Designing a minibinder for a Streptomyces S1 motif protein

How does a small protein grip a surface where oily side chains lie among aspartates, histidines and exposed backbone? Covering the oily parts frees ordered water, but burying a polar group is costly unless it finds a new partner. This is the problem posed by a site on an S1 motif domain-containing protein from Streptomyces.

The target sequence, which may be one domain of the protein: MRDAWTALKQEFPFGSEVTGTVDRVAPFGIFISIDGGRPGSAFADVAGMHHGGTDGSLVMWPEVGDPVTGVVVDHTDGHEQLKLHLR

The starting minibinder, 90 residues long: GRYKAMRNYAKNALKLPEEDQEMVVDSFYSNVIYDLGEELGVDLKSVSKEEFKKRVRNYLKRLDYGFSEKEKDIIAEDAWEKLLEYLKRQ

This is the structural model for those sequences.
Amino acid sequence: MRDAWTALKQEFPFGSEVTGTVDRVAPFGIFISIDGGRPGSAFADVAGMHHGGTDGSLVMWPEVGDPVTGVVVDHTDGHEQLKLHLR
Amino acid sequence: GRYKAMRNYAKNALKLPEEDQEMVVDSFYSNVIYDLGEELGVDLKSVSKEEFKKRVRNYLKRLDYGFSEKEKDIIAEDAWEKLLEYLKRQ
């Protein structure tokens, strides 16, 4: 039962770059379906959307359907989910 | 439990149900550490606890989530503990 999650973690270790599509936008972050993974296999919270800027008052939010690229910053076994920081 | 300030923020400011609280908390600290290292240039392997916490507090001010000064101190302490975990996984 954990074989798919174990495989996902092995394919996308910490620091690896993944691409995917925004699946759902919520006030606290976005859910991402990564290429080669199941729907909702990744999540980026509000802190993971600060791309390139030092001005914390400007948060760039992608929209549902947008392609995104992110860096794996954590694996969370409880949600079987990659945690991403978007580029 | 640990990460209480961020969990309280998710619960009380964002009004999230418990499972969403945990998801936000789980990813938040990892993203803070990533930003400090990769975007803000902090040398995570050599930074002192005092300097790291100062940089976290400045980072939280720029995010402007409405954290009190006490909450920022707690979050900075929690982030330091997460950094130690982060460095171990190398």

Every structure and binding effect described here is predicted by computation, and none is measured. Each mutant is made from the best design so far and compared with it, and its edits carry forward only where stated.

1. Problem: Would serine 30 to alanine in helix 2, with arginine 62 to histidine in helix 3, be considered an affinity-maturing change? Solution: Yes, predicted affinity matures, and both edits are kept. The starting binder cannot be placed reliably on the target, whereas now Ala30 rests against target Val73 and His62 forms a backbone-to-backbone hydrogen bond with target Gly56. A methyl group plausibly suits valine better than a hydroxyl does, but either edit could be responsible.

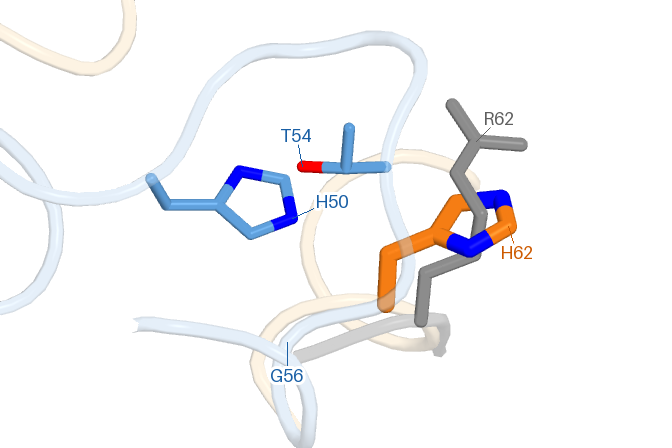
Arginine 62 to histidine near target His50, Thr54 and Gly56, with the old side chain gray, the new one orange and target residues blue. Dashes in these pictures mark polar contacts in a single prediction; the discussion ignores those that don't recur across predictions.

2. Problem: How does binding shift, if at all, with leucine 14 to methionine in helix 1 and isoleucine 33 to valine in helix 2? Solution: Predicted binding shifts upward, and both edits carry forward. Leu14 only grazes target Phe28, while Met14 settles against the ring, joined by binder Asp20. Position 33 has no lasting contact in either form. Flexible methionine may fit the ring better, though its effect is not isolated.

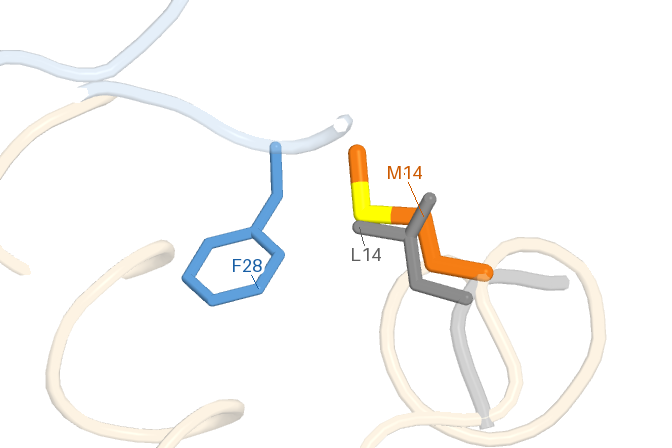
Leucine 14 to methionine beside target Phe28.

3. Problem: Is the aspartate 64 to proline mutant a poorer binder than the best design so far? Solution: No, it is predicted to be a far better binder, and the edit stays. Asp64, in a loop, has no regular partner on the target, but Pro64 lies against target Val46. Proline probably supplies a nonpolar surface and stiffens the loop, outweighing the lost contact between binder Phe28 and target Ala47.

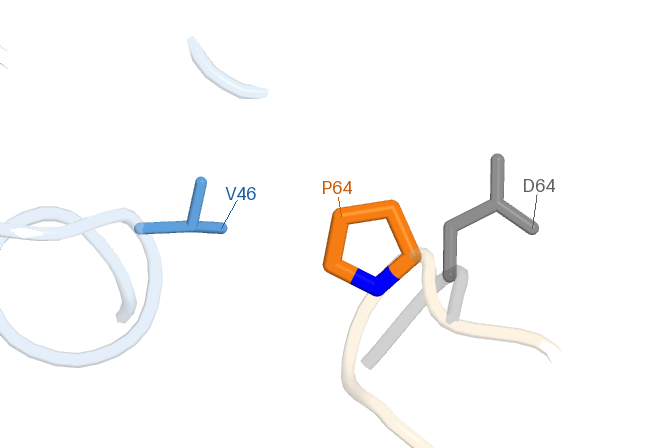
Aspartate 64 to proline beside target Val46.

4. Problem: Would tyrosine 34 to isoleucine, in helix 2, mature affinity? Solution: No, it sharply erodes predicted affinity. Tyr34 spans target Val71, Val73 and His85, while isoleucine misses Val71. New contacts from binder Phe28 to target Ala47 and binder Glu39 to target His51 do not compensate, suggesting that this strand surface needs the ring's reach.

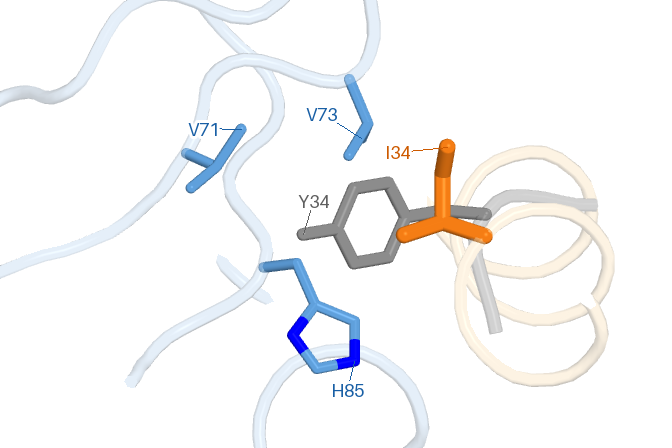
Tyrosine 34 to isoleucine with target Val71, Val73 and His85.

5. Problem: How does binding respond to valine 24 to alanine and leucine 40 to isoleucine in helix 2, plus arginine 89 to lysine in helix 4? Solution: Computed binding shifts steeply downward. Ala24 still meets target Phe28, but Ile40 gives up leucine's contact with target Gly52. Lys89 preserves both the contact with target Phe14, which binder Tyr86 now also touches, and the salt bridge to target Asp74. Poorer packing at 24 or 40 is a possible cause.

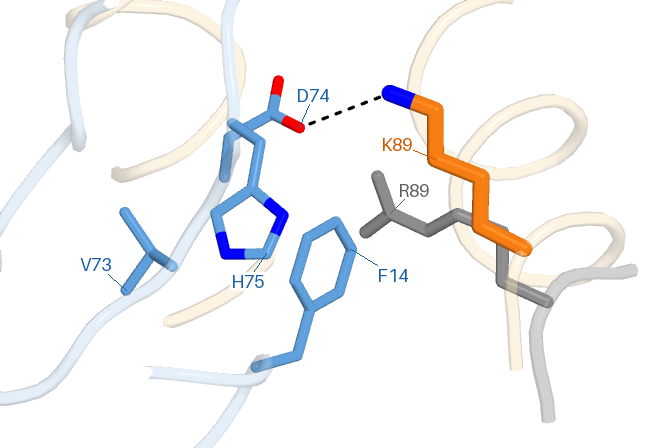
Arginine 89 to lysine with target Phe14, Val73, Asp74 and His75.

6. Problem: Do alanine 30 to leucine in helix 2 and lysine 82 to arginine in helix 4 make a poorer binder? Solution: Yes, a far poorer one in the prediction. Leu30 touches target Val73 and Asp74 as alanine does, but Arg82 loses lysine's salt bridge to Asp74. Binder Ser27 and Phe28 also lose hydrogen bonds to target Asp45, and Ser27 leaves target Phe43. Leucine's bulk may lever the helix away, or the missing salt bridge may matter more.

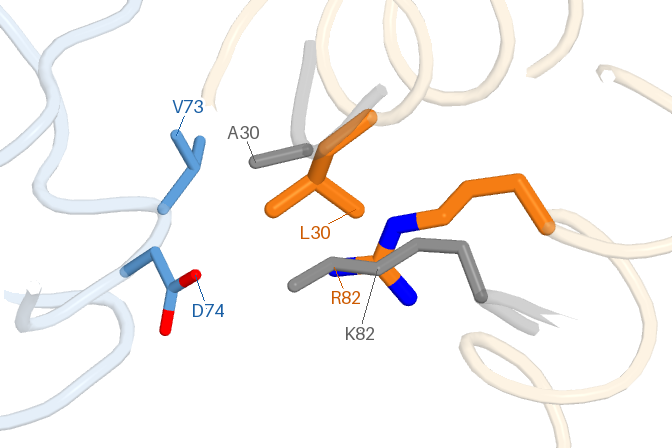
Alanine 30 to leucine and lysine 82 to arginine with target Val73 and Asp74.

7. Problem: Would phenylalanine 28 to leucine in helix 2, with tyrosine 65 to lysine in a loop, count as affinity maturation? Solution: No, modelled affinity erodes severely. Beforehand, the backbone of binder Phe28 hydrogen-bonds to target Asp45, and Tyr65 covers target Val46. Afterward, no dependable arrangement of the complex emerges. A charged lysine may be a poor cover for valine, but the two edits cannot be separated.

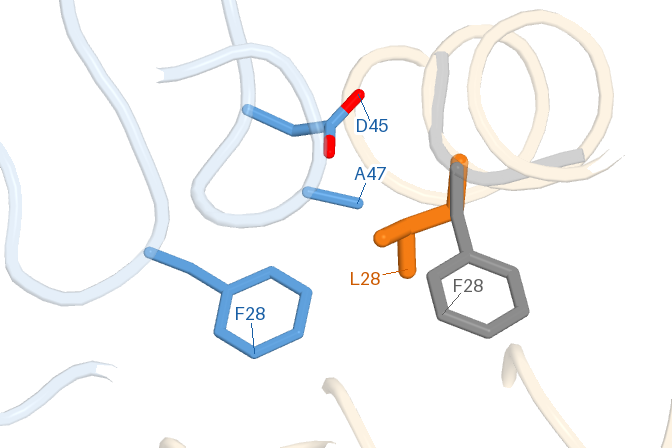
Binder phenylalanine 28 to leucine with the target's Phe28, Asp45 and Ala47.

8. Problem: Which way, if any, does binding move with glutamate 19 to aspartate, methionine 23 to isoleucine and aspartate 35 to asparagine, all in helix 2? Solution: It is predicted to move upward, and all three edits are kept. Position 19 still skims target His79. Ile23 drops target Gln81 but retains target Phe31, Phe43 and His79, along with a backbone hydrogen bond to target Lys83. Position 35 trades its hydrogen bond and packing with target His85 for a bond to the backbone of target Ala47, and binder Glu39 gains one to the backbone of target Gly52. Either a snugger nonpolar fit or the rearranged bonds could explain the gain.

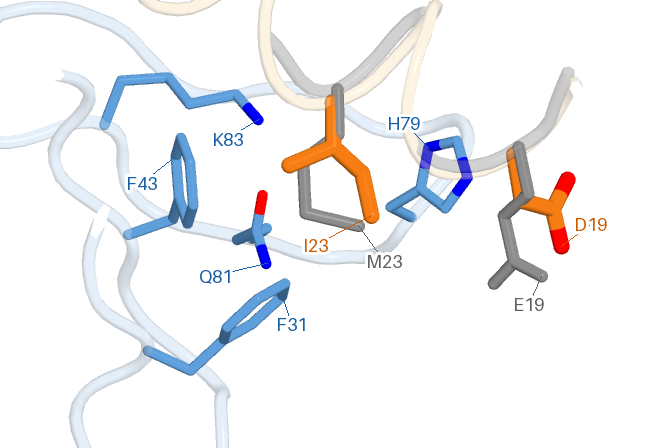
Methionine 23 to isoleucine and glutamate 19 to aspartate with target Phe31, Phe43, His79, Gln81 and Lys83.

9. Problem: Is the leucine 63 to asparagine mutant a poorer binder than the best design so far? Solution: Yes, it is predicted to be poorer. Leu63 reaches from a loop to target Ala47 and His50, and asparagine holds neither. Binder Tyr65 also leaves target Val46, and binder Glu39 loses its bond to target Gly52. A nonpolar side chain here appears to seat the surrounding loop.

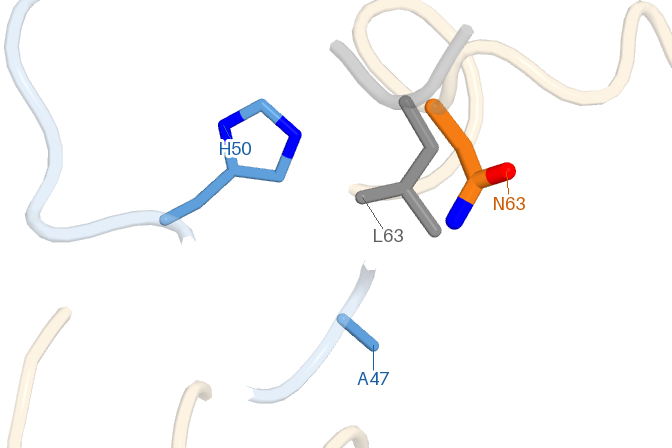
Leucine 63 to asparagine with target Ala47 and His50.

10. Problem: Would alanine 30 to valine be an affinity-maturing edit? Solution: No, predicted affinity stays about flat. Both residues sit against target Val73 and Asp74. Hydrogen bonds reshuffle elsewhere: binder Tyr59 gains one to target His50, for example, while binder Phe28 loses its own to target Asp45. There seems to be room for a little more bulk, but no reward for it.

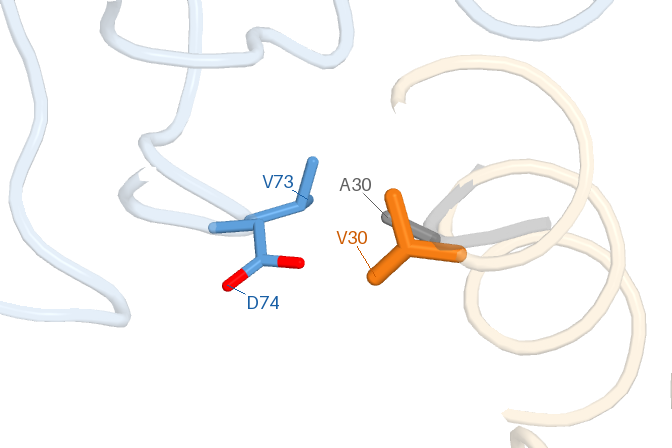
Alanine 30 to valine with target Val73 and Asp74.

11. Problem: How does binding shift, if at all, with asparagine 31 to glycine in helix 2? Solution: Predicted binding shifts far downward. Asn31 hydrogen-bonds to target Asp45 and the backbone of target Leu84 while nestling among target Ala47, Gly48 and His85. Glycine merely brushes Ala47, and new hydrogen bonds elsewhere do not make up the difference. The edit probably removes a polar anchor and may also loosen the helix.

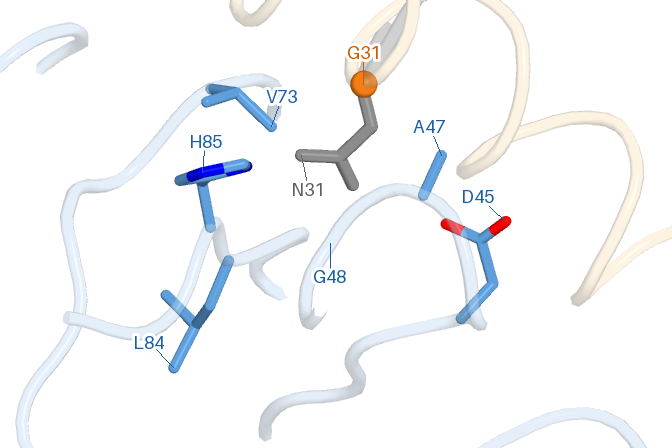
Asparagine 31 to glycine with target Asp45, Ala47, Gly48, Leu84 and His85.

12. Problem: Does aspartate 26 to glutamate, in helix 2, give a poorer binder? Solution: No, the prediction is for a roughly equivalent one. The longer side chain keeps the contact with target Thr76 and adds a salt bridge to target Lys83, while binder Asp19 gains a hydrogen bond to target His79. Such pairings may only repay the cost of shedding water and immobilizing side chains.

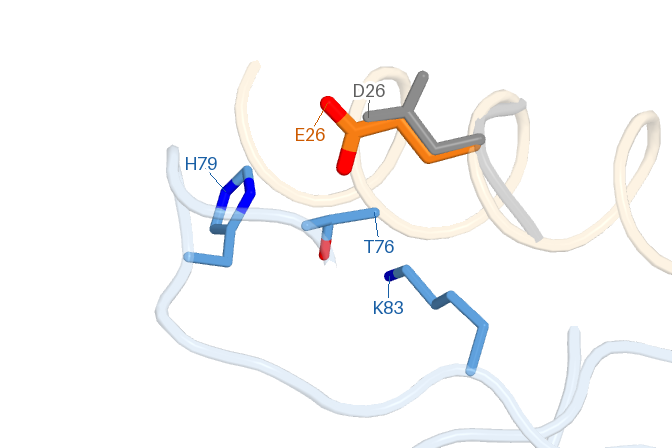
Aspartate 26 to glutamate with target Thr76, His79 and Lys83.

13. Problem: Would arginine 89 to histidine mature affinity? Solution: No, computed affinity stays essentially level. Arg89 lies against target Phe14 and forms a salt bridge with target Asp74, and histidine sustains neither interaction. These helix 4 contacts therefore look dispensable, perhaps because binder Lys82 also pairs with Asp74.

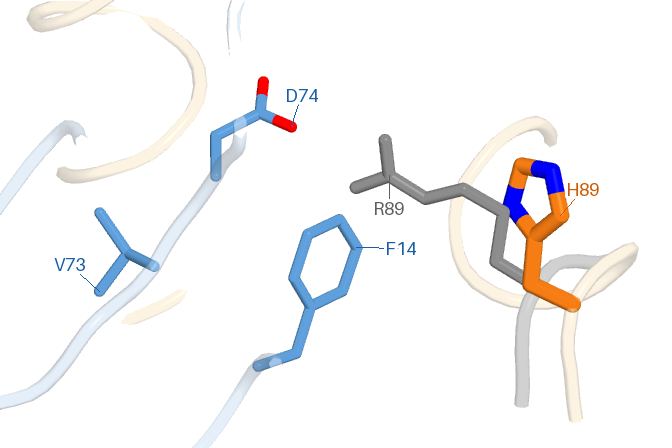
Arginine 89 to histidine with target Phe14, Val73 and Asp74.

14. Problem: What happens to binding with asparagine 35 to threonine? Solution: Predicted binding hardly shifts. The hydrogen bond to the backbone of target Ala47 disappears, leaving only glancing contact with target Ala47, His50, Gly52 and His85. That bond apparently contributes little, possibly because water can replace it.

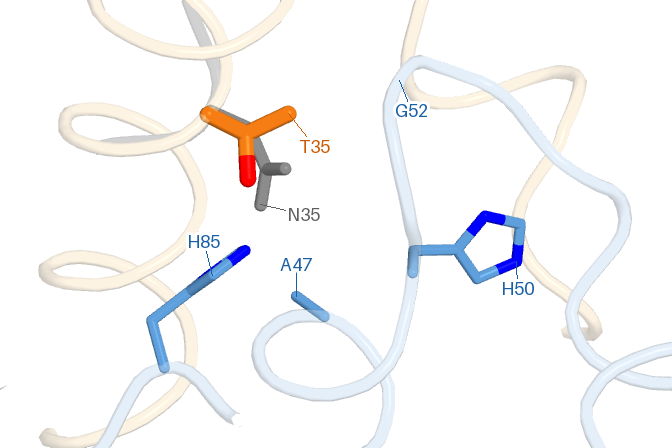
Asparagine 35 to threonine with target Ala47, His50, Gly52 and His85.

15. Problem: Is the mutant with aspartate 20 to methionine and glutamate 39 to aspartate, both in helix 2, a poorer binder? Solution: No, it is modelled as about equivalent. Met20 keeps the contact with target Phe28 and extends to target Phe31, while position 39 moves its hydrogen bond from the backbone of target Gly52 to target His85. The edits may each be neutral, or they may cancel.

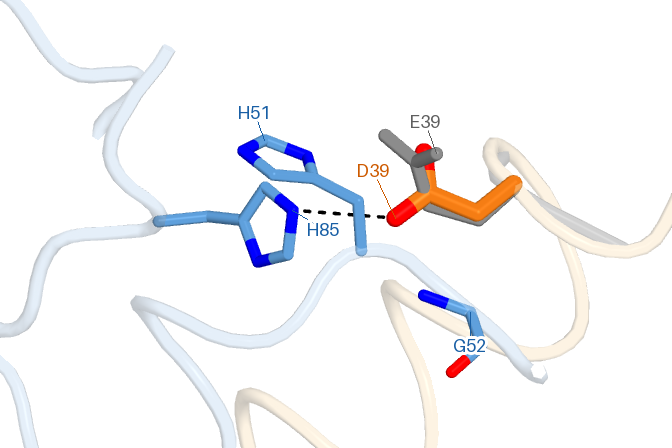
Glutamate 39 to aspartate with target His51, Gly52 and His85.

16. Problem: Would aspartate 19 to glutamate with aspartate 20 to glutamate be considered affinity-maturing? Solution: No, expected affinity is about unchanged. Glu19 makes fuller contact with target His79, and Glu20 adds a salt bridge to target Arg24 while staying on target Phe28. Binder Glu39 loses its bond to target Gly52. Again, an extra charge pair brings no evident net gain.

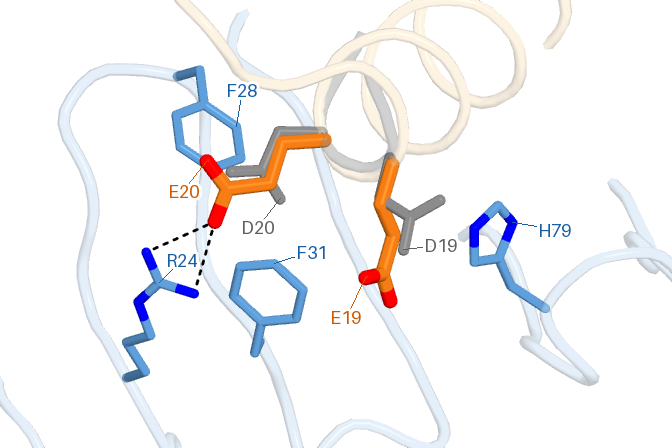
Aspartates 19 and 20 to glutamate with target Arg24, Phe28, Phe31 and His79.

17. Problem: How does binding shift with aspartate 19 to glutamate, alanine 30 to serine and asparagine 31 to serine? Solution: It is predicted to shift downward. Position 19 still only grazes target His79, and Ser30 keeps alanine's contacts while adding a hydrogen bond to target Asp74. Ser31 holds target Asp45 and Ala47 but no longer reaches target Gly48, Leu84 or His85. Binder Ser27 and Phe28 also lose bonds to Asp45. The thinner network around position 31 is a likely cause, though not an isolated one.

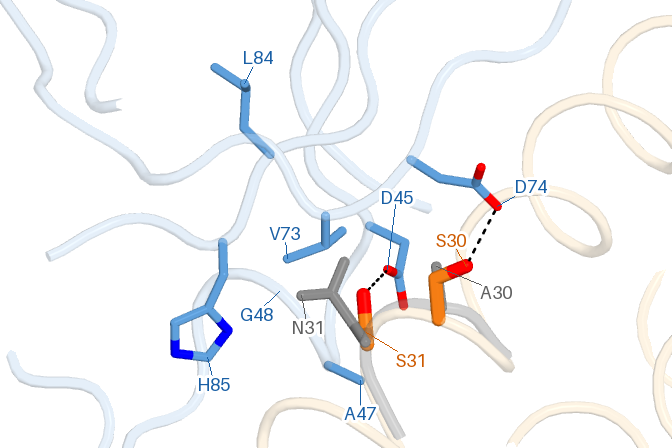
Asparagine 31 to serine and alanine 30 to serine with target Asp45, Ala47, Val73, Asp74, Leu84 and His85.

18. Problem: Do phenylalanine 28 to tyrosine and alanine 30 to glutamine yield a poorer binder than the best design so far? Solution: Yes, a much poorer one by prediction. Tyr28 lacks the backbone bond to target Asp45. Gln30 leaves target Val73, hydrogen-bonds to target Asp74 and Thr76, and touches target Lys83. The whole binder repositions, gaining polar contacts but losing those of Met14 with target Phe28, the Ile23 backbone with target Lys83, and Ser27 with the backbone of target Asp45. Either larger side chain might force the move.

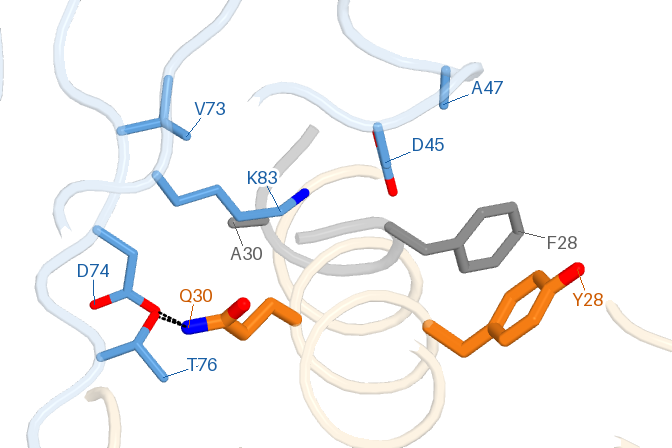
Alanine 30 to glutamine and phenylalanine 28 to tyrosine with target Asp45, Ala47, Val73, Asp74, Thr76 and Lys83.

19. Problem: Would leucine 16 to methionine in a loop, with isoleucine 23 to valine and phenylalanine 28 to leucine, mature affinity? Solution: No, predicted affinity erodes. Met16 stays on target Phe28, Val23 keeps isoleucine's partners, and Leu28 keeps the backbone bond to target Asp45. Binder Met14 loses target Phe28, while binder Asp20 and Tyr59 gain target Arg24 and Ala47, respectively. These contacts do not clearly explain the decline.

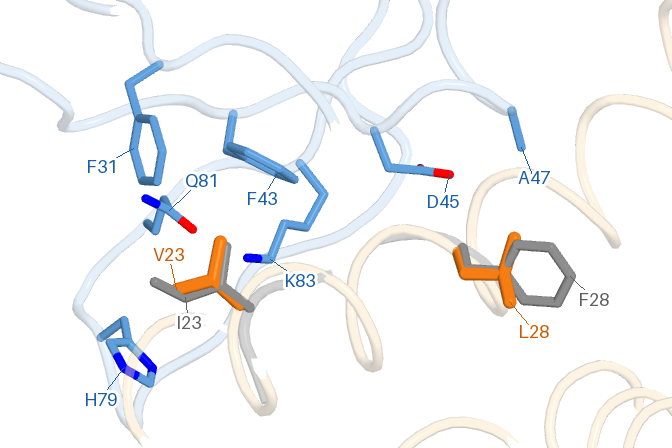
Isoleucine 23 to valine and phenylalanine 28 to leucine with target Phe31, Phe43, Asp45, Ala47, His79 and Lys83.

The best design overall is mutant 8, which includes the edits of mutants 1, 2 and 3 and is predicted to bind far better than the start.

Its sequence: GRYKAMRNYAKNAMKLPEDDQEIVVDSFYANVVYNLGEELGVDLKSVSKEEFKKRVRNYLKHLPYGFSEKEKDIIAEDAWEKLLEYLKRQ

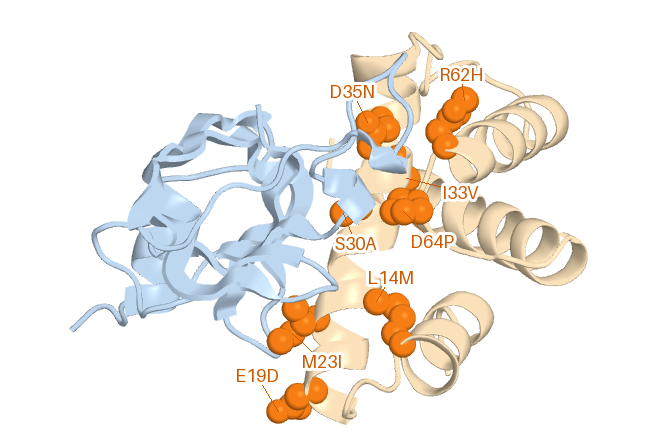
The final complex, with the target pale blue, the binder pale orange and side chains that differ from the start as orange spheres.

What does this target want from a binder? The predictions favor an interface carried by helix 2, with a polar center and nonpolar flanks. At the center, binder Ser27, Asn31 and the Phe28 backbone hydrogen-bond to target Asp45, and asparagine at 31 also reaches the backbone of target Leu84. Nearby, they favor a small nonpolar residue at 30, alanine or valine, and tyrosine's broad ring at 34 over target Val71, Val73 and His85.

On one flank, binder Met14, Leu16 and Val24 gather around target Phe28, and Ile23 covers target Phe31 and Phe43. On the other, the predictions favor a nonpolar loop, with Leu63 against target Ala47 and His50, and Pro64 and Tyr65 on target Val46. Binder positions 19, 20, 26, 35, 39 and 89 tolerate some change, and extra salt bridges bring no clear predicted benefit.

The predictions argue most directly against glycine at 31, isoleucine at 34, asparagine at 63 and aspartate at 64. With less certainty, because the edits come in groups, they also disfavor leucine or glutamine at 30, serine at 31, smaller side chains at 23 and 24, and replacing binder Phe28, Leu40, Tyr65 or Lys82.